The target is an HTH MarR-type domain-containing protein from Bacillota: MFERDQIKVHGFTTSQCYCLLELRNKDGMPMNDLSVKMNLNSSTMTRIVDTLVRDGYIDREKDQQDRRIVIVKLTAKGEASANELSQHLDAYYSNILSHLPVGEIDEVFRSVSHLIAAFEKANPNCC

The starting design is a 63-residue minibinder: MSEKEQIAMYLLEGMIGLKRGRLAKNPDANRIVKLMKKLYPKKFKKLMKEVDKLVEKMEKAAQ

In silico complex, binder last:
Amino acid sequence: MFERDQIKVHGFTTSQCYCLLELRNKDGMPMNDLSVKMNLNSSTMTRIVDTLVRDGYIDREKDQQDRRIVIVKLTAKGEASANELSQHLDAYYSNILSHLPVGEIDEVFRSVSHLIAAFEKANPNCC
Amino acid sequence: MSEKEQIAMYLLEGMIGLKRGRLAKNPDANRIVKLMKKLYPKKFKKLMKEVDKLVEKMEKAAQ
């Protein structure tokens, strides 16, 4: 819940933020692959990308070998914003984690192992 | 739920997402998994082996 408030301070919706972060430091991505990664349908993804293209954060172009494929890539402005968002979110969560004693970090990792074991025992044929 | 238990659940959700090549639905999970991998790479790698097996079982059972 805290992440939403941190994203609002930078003037992006949650979906816009994750779109920028997914494209960060990449040489472009097919829009369909981005939609799958974000768990969004194509019409929703198109609306988000349209807004970010309009505002100068994303460039959109057809793939040269298959013009049905749309490639999306961050502009220089988009890369700058994505870097700032990434650094801000990393600092926010690192500060939260820094207040946990080292023994509690070990306990967190053990708790995940226990959750996995519990899921497997409760669902031996399925997960 | 304690803060540690919540972080553990986010970490598991985020690690499942990493294995499946998809973002977790909970935004906090996506960031927690990234940071835990960066800050505790050896512990993360060891735990990811368990998560890999879990995801493989989940995908096999869904077929």
């Amino acid at each position: 819940m805290f992440e939403r408030d941190q994203i609002k301070v930078h003037g992006f919706t949650t979906s816009q933020c994750y779109c920028l972060l997914e494209l960060r430091n990449k040489d472009g991505m097919p829009m369909n692959d981005l939609s799958v990664k974000m768990n969004l349908n194509s019409s929703t993804m198109t609306r988000i990308v349209d807004t970010l293209v309009r505002d100068g954060y994303i460039d959109r172009e057809k793939d040269q070998q298959d013009r049905r494929i749309v490639i999306v890539k961050l502009t220089a402005k988009g890369e700058a914003s994505a870097n700032e968002l990434s650094q801000h979110l990393d600092a926010y969560y690192s500060n939260i984690l820094s207040h946990l004693p080292v023994g509690e970090i070990d306990e967190v990792f053990r708790s995940v192992s226990h959750l996995i074991a519990a899921f497997e025992k409760a669902n031996p044929n399925c997960c | 739920m304690s803060e540690k238990e919540q972080i553990a659940m986010y970490l598991l959700e985020g690690m499942i997402g990493l294995k499946r090549g998809r973002l977790a639905k909970n935004p906090d999970a996506n960031r927690i998994v990234k940071l835990m991998k960066k800050l505790y790479p050896k512990k993360f790698k060891k735990l990811m082996k368990e998560v890999d097996k879990l995801v493989e079982k989940m995908e096999k059972a869904a077929q």

The binder's three helices lie against a mostly helical site. On the target, this includes the N-terminus, Tyr18, the stretch from Lys37 to Asn39, and a long surface from Leu89 to Cys127 that mixes hydrophobic and charged residues. The structures and effects described here all come from a computational model and have not been verified by experiment. Each mutant is built from, and compared with, the best design so far, called the working design.

Upon placing isoleucine at binder Val51, the complex is predicted to form about as readily. The valine, in helix 3, only grazes target Ile116, while the longer isoleucine rests against it. The closer fit brings no clear benefit, so valine stays.

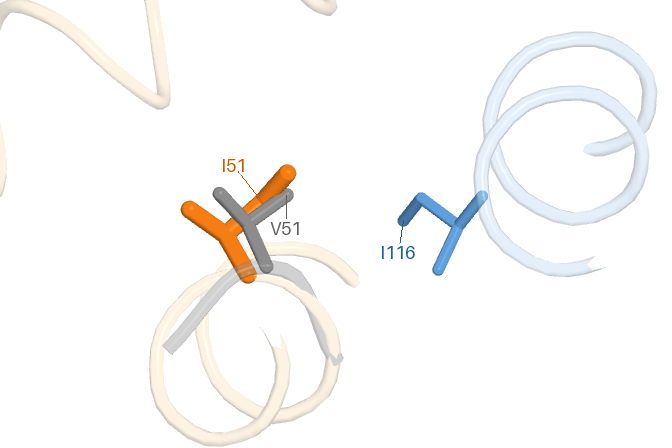
Isoleucine (orange) in place of binder Val51 (gray), beside target Ile116 (blue). Here and below, any dashes link polar atoms that lie close in one sampled model; some don't hold up in repeat predictions, and the text doesn't count them.

Following three changes, leucine in place of Glu3, isoleucine in place of Leu35 and lysine in place of Leu39, the complex shows improved predicted binding. In helix 1, Glu3 hardly reaches target Ile96, whereas leucine meets both Ile96 and Leu100, plausibly a better match for these nonpolar residues. In helix 2, Ile35 keeps target Tyr93 and Leu97 but leaves Asp90, and Lys39 finds no lasting partner. No single change can be credited, and all three enter the working design.

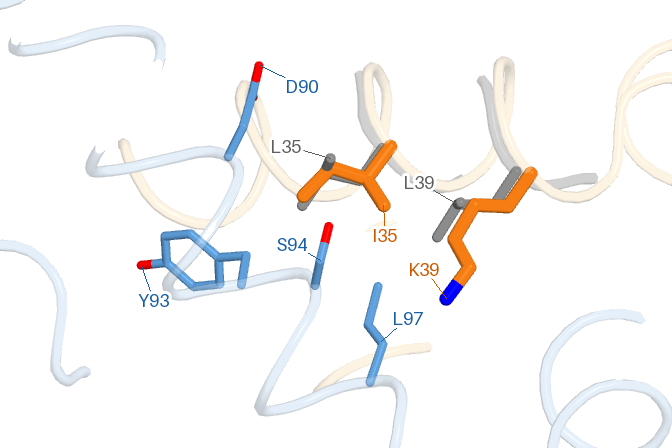
Isoleucine and lysine in place of binder Leu35 and Leu39, near target Asp90, Tyr93 and Leu97.

Assuming the binder acquires lysine in place of Arg31, threonine in place of Ile32 and isoleucine in place of Met58, the complex is expected to be far less stable. Before the changes, Arg31 forms a salt bridge with target Asp90 and lies against Leu89 and Tyr93, while Ile32 touches target Tyr93 and Met58 touches target Phe119. The mutant cannot be placed reliably on the target, so the cause is unclear. It is discarded.

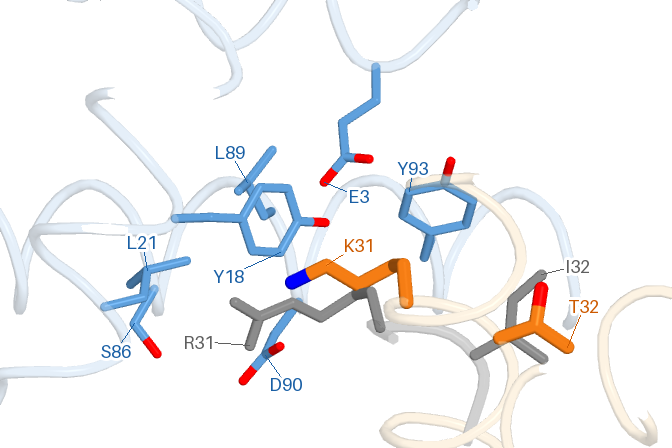
Lysine and threonine in place of binder Arg31 and Ile32, with target Leu89, Asp90 and Tyr93.

With phenylalanine in place of Leu12 and glutamate in place of Lys37, the modelled complex forms more readily. Leu12, in helix 1, sits against target Val112, Leu115 and Ile116, and the larger ring also reaches Phe119. Binder position 37 has no stable contact either way. Fuller coverage of the hydrophobic patch is a plausible explanation, though the changes are not tested apart. Both are kept.

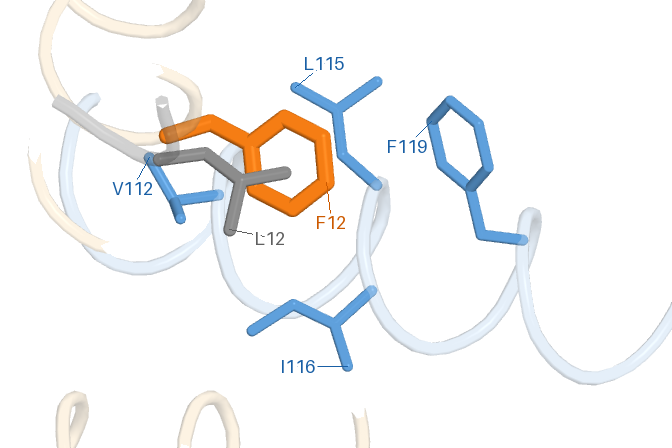
Phenylalanine in place of binder Leu12, with target Val112, Leu115, Ile116 and Phe119.

Following the introduction of leucine in place of Tyr40, predicted binding is impaired. From the loop after helix 2, the tyrosine spans target Ile105 and Phe109, but leucine reaches only Phe109. The smaller side chain probably covers too little of this surface, and tyrosine remains.

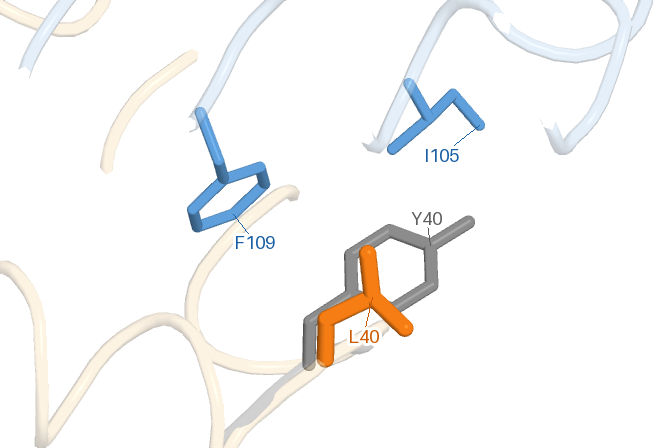
Leucine in place of binder Tyr40, beside target Ile105 and Phe109.

Given glutamate in place of Lys4, alanine in place of Arg22 and glutamate in place of Lys43, the complex should be much less stable, according to the model. The two lysines lose their salt bridges, to target Glu107 and Asp106 respectively, and Glu4 sits near a like charge, although it gains hydrogen bonds to target Val108 and Ser111. Ala22 gives up the arginine's hydrogen bond to target Asn39. This mutant alone cannot show which loss matters, and it is set aside.

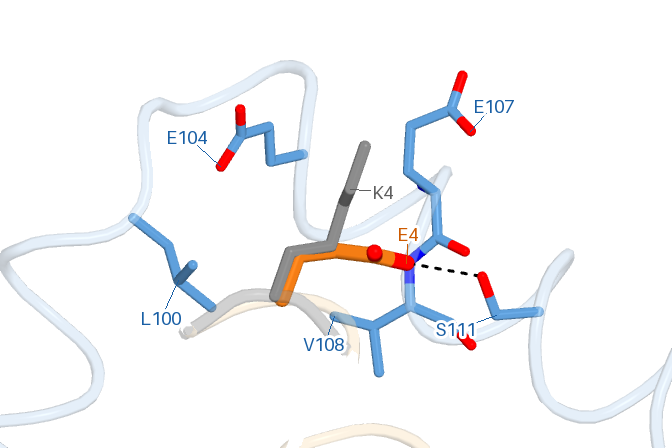
Glutamate in place of binder Lys4, near target Glu104, Glu107, Val108 and Ser111.

Upon substitution of serine for Leu23, the complex is predicted to form less readily. This loop leucine nestles against target Tyr18, Lys37 and Met38, and its backbone hydrogen-bonds to Lys37 and Asn39. Serine merely brushes Lys37, and nearby hydrogen bonds from binder Arg22 and Pro27 also disappear. The leucine seems to anchor the whole loop, and it stays.

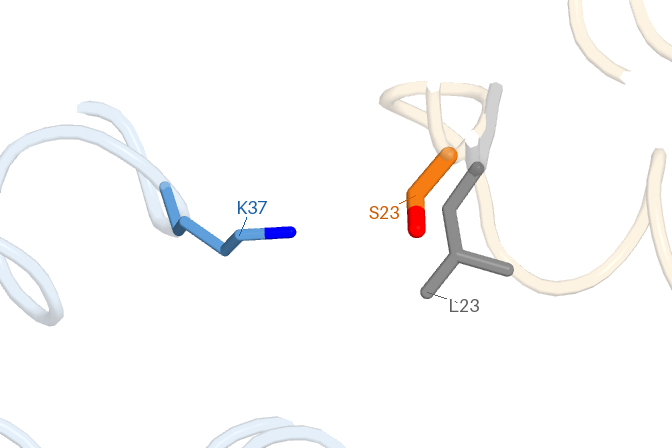
Serine in place of binder Leu23, near target Lys37, with the old binder overlaid on the new pose.

With isoleucine in place of Phe12 and valine in place of Lys43, the complex shows severely impaired computed binding. Ile12 loses target Leu115, while Val43, in helix 3, still touches target Phe109 but cannot pair with Asp106. Binder Lys4 and Ile7 also lose contacts, suggesting that helix 1 sits less well. Either change could be responsible, and neither is kept.

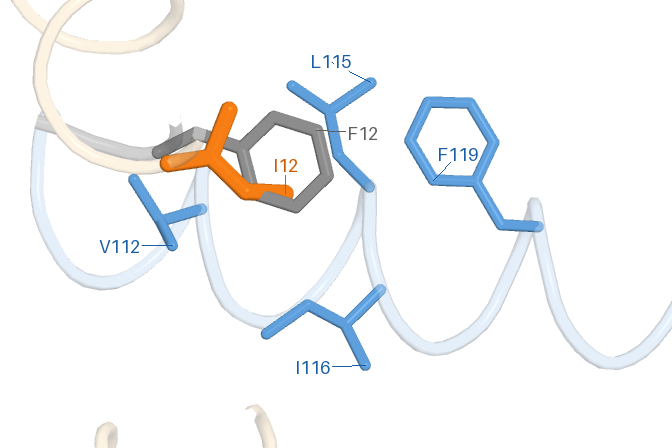
Isoleucine in place of binder Phe12, with target Val112, Leu115, Ile116 and Phe119.

Assuming valine in place of Arg22 and isoleucine in place of Lys57, the complex is expected to be about as stable as before. Val22 loses the hydrogen bond to target Asn39. Ile57, late in helix 3, trades a salt bridge with target Glu120 for simple contact with Glu120 and Asn123. Neither polar link appears essential, but the working design stays as it is.

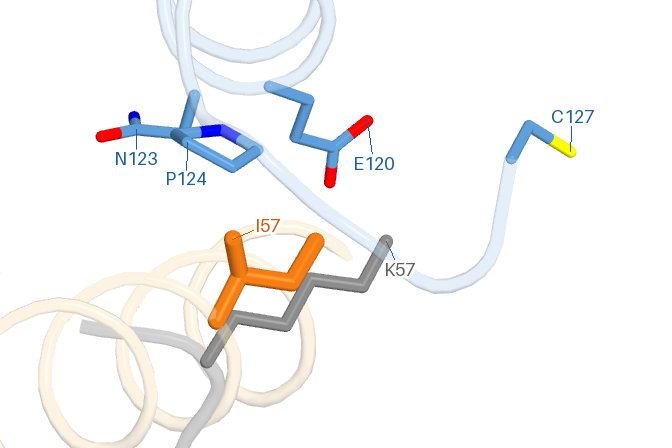
Isoleucine in place of binder Lys57, near target Glu120, Asn123 and Cys127.

Upon introducing isoleucine in place of Leu3, leucine in place of Lys43 and asparagine in place of Glu50, the modelled complex forms less readily. Ile3 touches target Phe2 instead of Ile96 and Leu100, Leu43 lacks the salt bridge to target Asp106, and Asn50 loses the hydrogen bond to target Ser113. The mutant is dropped. Every replacement of Lys43 has come with a setback, which suggests that its charge matters, although it has never been changed alone.

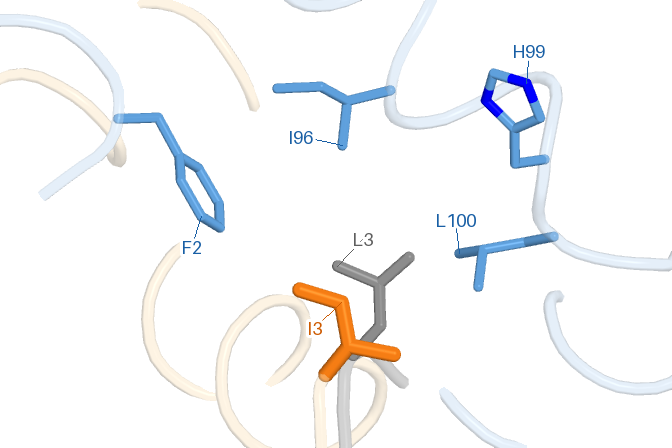
Isoleucine in place of binder Leu3, near target Phe2, Ile96 and Leu100.

Following a change to asparagine in place of Ile35, predicted binding is greatly impaired. Asparagine touches the same target residues, Tyr93 and Leu97, so the problem is probably chemical. Burying an amide against nonpolar surfaces costs it hydrogen bonds with water, a price neither leucine nor isoleucine pays. Isoleucine is retained.

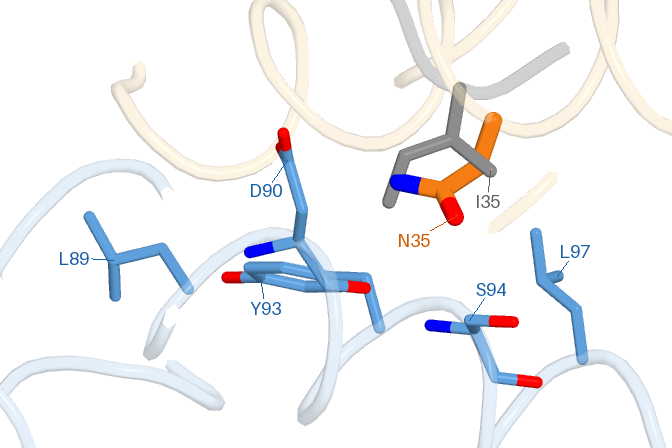
Asparagine in place of binder Ile35, against target Tyr93 and Leu97.

If the binder acquires isoleucine in place of Leu11, the complex is predicted to be roughly as stable. The leucine, in helix 1, contacts target Phe109 and Val112, and isoleucine keeps only Val112. New contacts from binder Val51 and Leu54 may offset the loss. Leucine stays.

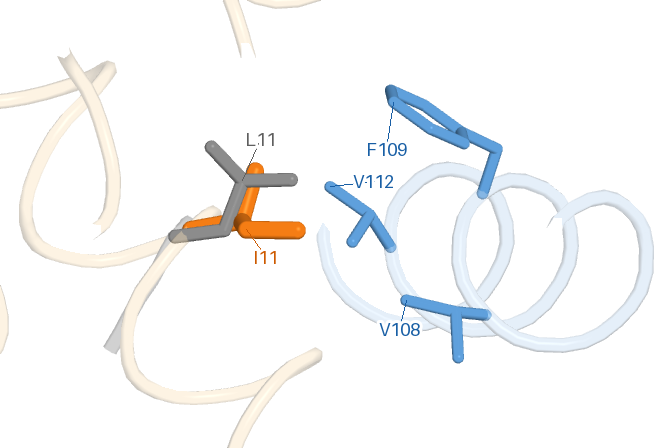
Isoleucine in place of binder Leu11, near target Phe109 and Val112.

With glutamate in place of Arg31, the modelled complex forms far more readily. This helix 2 position gives up its salt bridge to target Asp90, still lies against Leu89 and Tyr93, and gains a hydrogen bond to target Tyr18. A carboxylate is a good acceptor for a tyrosine hydroxyl, and this pairing may suit the site better than the salt bridge does. The change joins the working design.

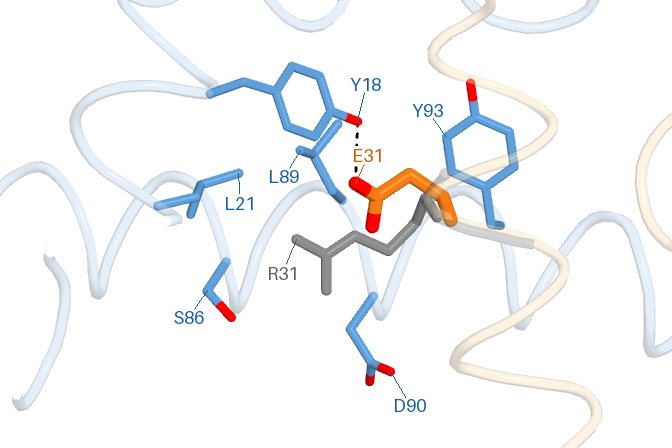
Glutamate in place of binder Arg31, among target Tyr18, Leu89, Asp90 and Tyr93.

Following the introduction of histidine in place of Asp28 and arginine in place of Met58, predicted binding is essentially unchanged. Like the aspartate, His28 hydrogen-bonds to target Tyr93 and the target's N-terminal backbone. Arg58 moves from target Cys127 to Phe119, while binder Lys57 loses its salt bridge. Gains and losses seem to balance, and neither change is adopted.

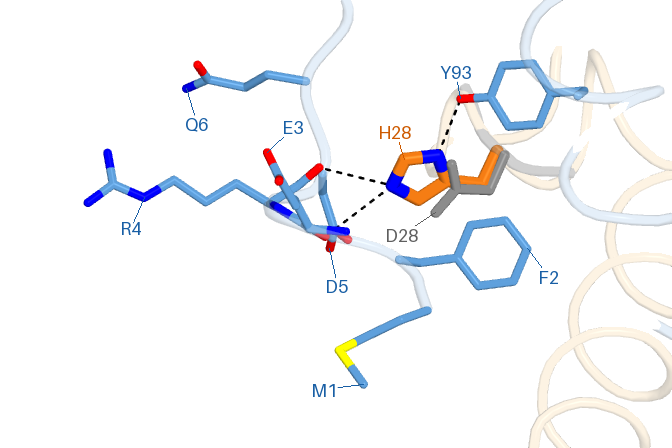
Histidine in place of binder Asp28, near target Phe2, Glu3, Arg4 and Tyr93.

Assuming the binder acquires only glutamate in place of Lys4, the complex is expected to be about as stable as before. The salt bridge to target Glu107 gives way to a like-charge pairing and a contact with Val108. Such tolerance suggests that the earlier triple mutant containing Glu4 suffered mainly from its other changes, although the working design has since changed. Lysine remains.

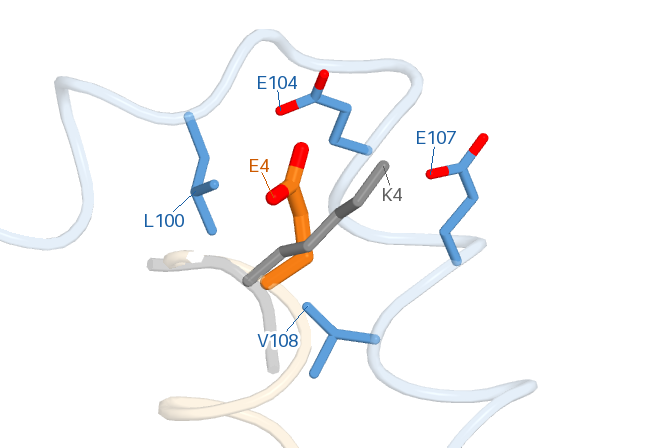
Glutamate in place of binder Lys4, near target Glu104, Glu107 and Val108.

Upon placing phenylalanine at binder Gln6, the complex is predicted to form less readily. The glutamine, in helix 1, lies against target Phe2, but the ring finds no consistent partner. Binder Leu3, Pro27 and Asp28 also lose contacts with the target's N-terminus, so the bulkier residue may unsettle that segment. The change is not kept.

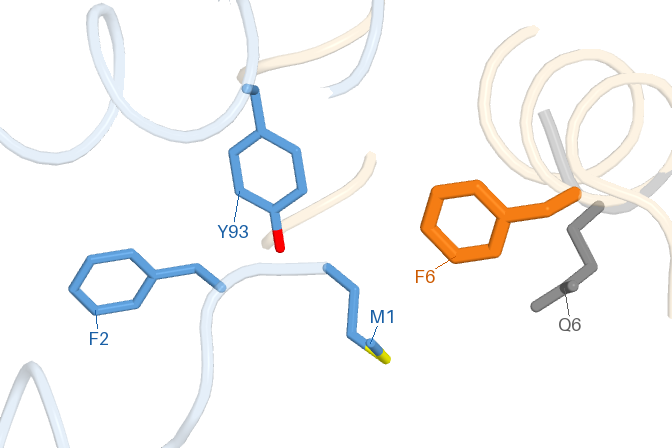
Phenylalanine in place of binder Gln6, near target Met1, Phe2 and Tyr93.

The best design overall carries Leu3, Phe12, Glu31, Ile35, Glu37 and Lys39, and is predicted with a confident interface to bind far better than the starting design: MSLKEQIAMYLFEGMIGLKRGRLAKNPDANEIVKIMEKKYPKKFKKLMKEVDKLVEKMEKAAQ

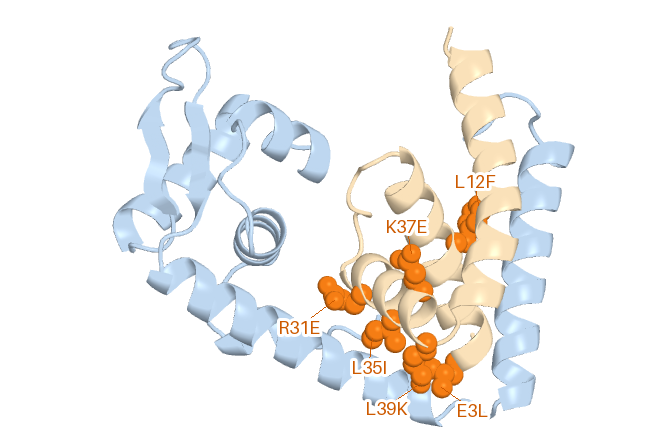
The final complex, with the target pale blue, the binder pale orange and the side chains that differ from the start as orange spheres.

For this target, the predictions favor well-fitted hydrophobic side chains: leucine at binder position 23 against target Tyr18 and Met38, a nonpolar residue at 35 against target Tyr93 and Leu97, and tyrosine at 40 across target Ile105 and Phe109. Leucine at 3 and phenylalanine at 12 also appear helpful, though neither is tested alone. Among polar residues, the predictions most clearly favor glutamate at 31, facing target Tyr18, and more tentatively lysine at 43, facing target Asp106.

Binder positions 4, 11, 22, 28, 51, 57 and 58 each tolerate a replacement, so not every salt bridge needs preserving. The predictions argue against small polar residues at 23 or 35, a smaller side chain at 40, and a bulky ring at 6.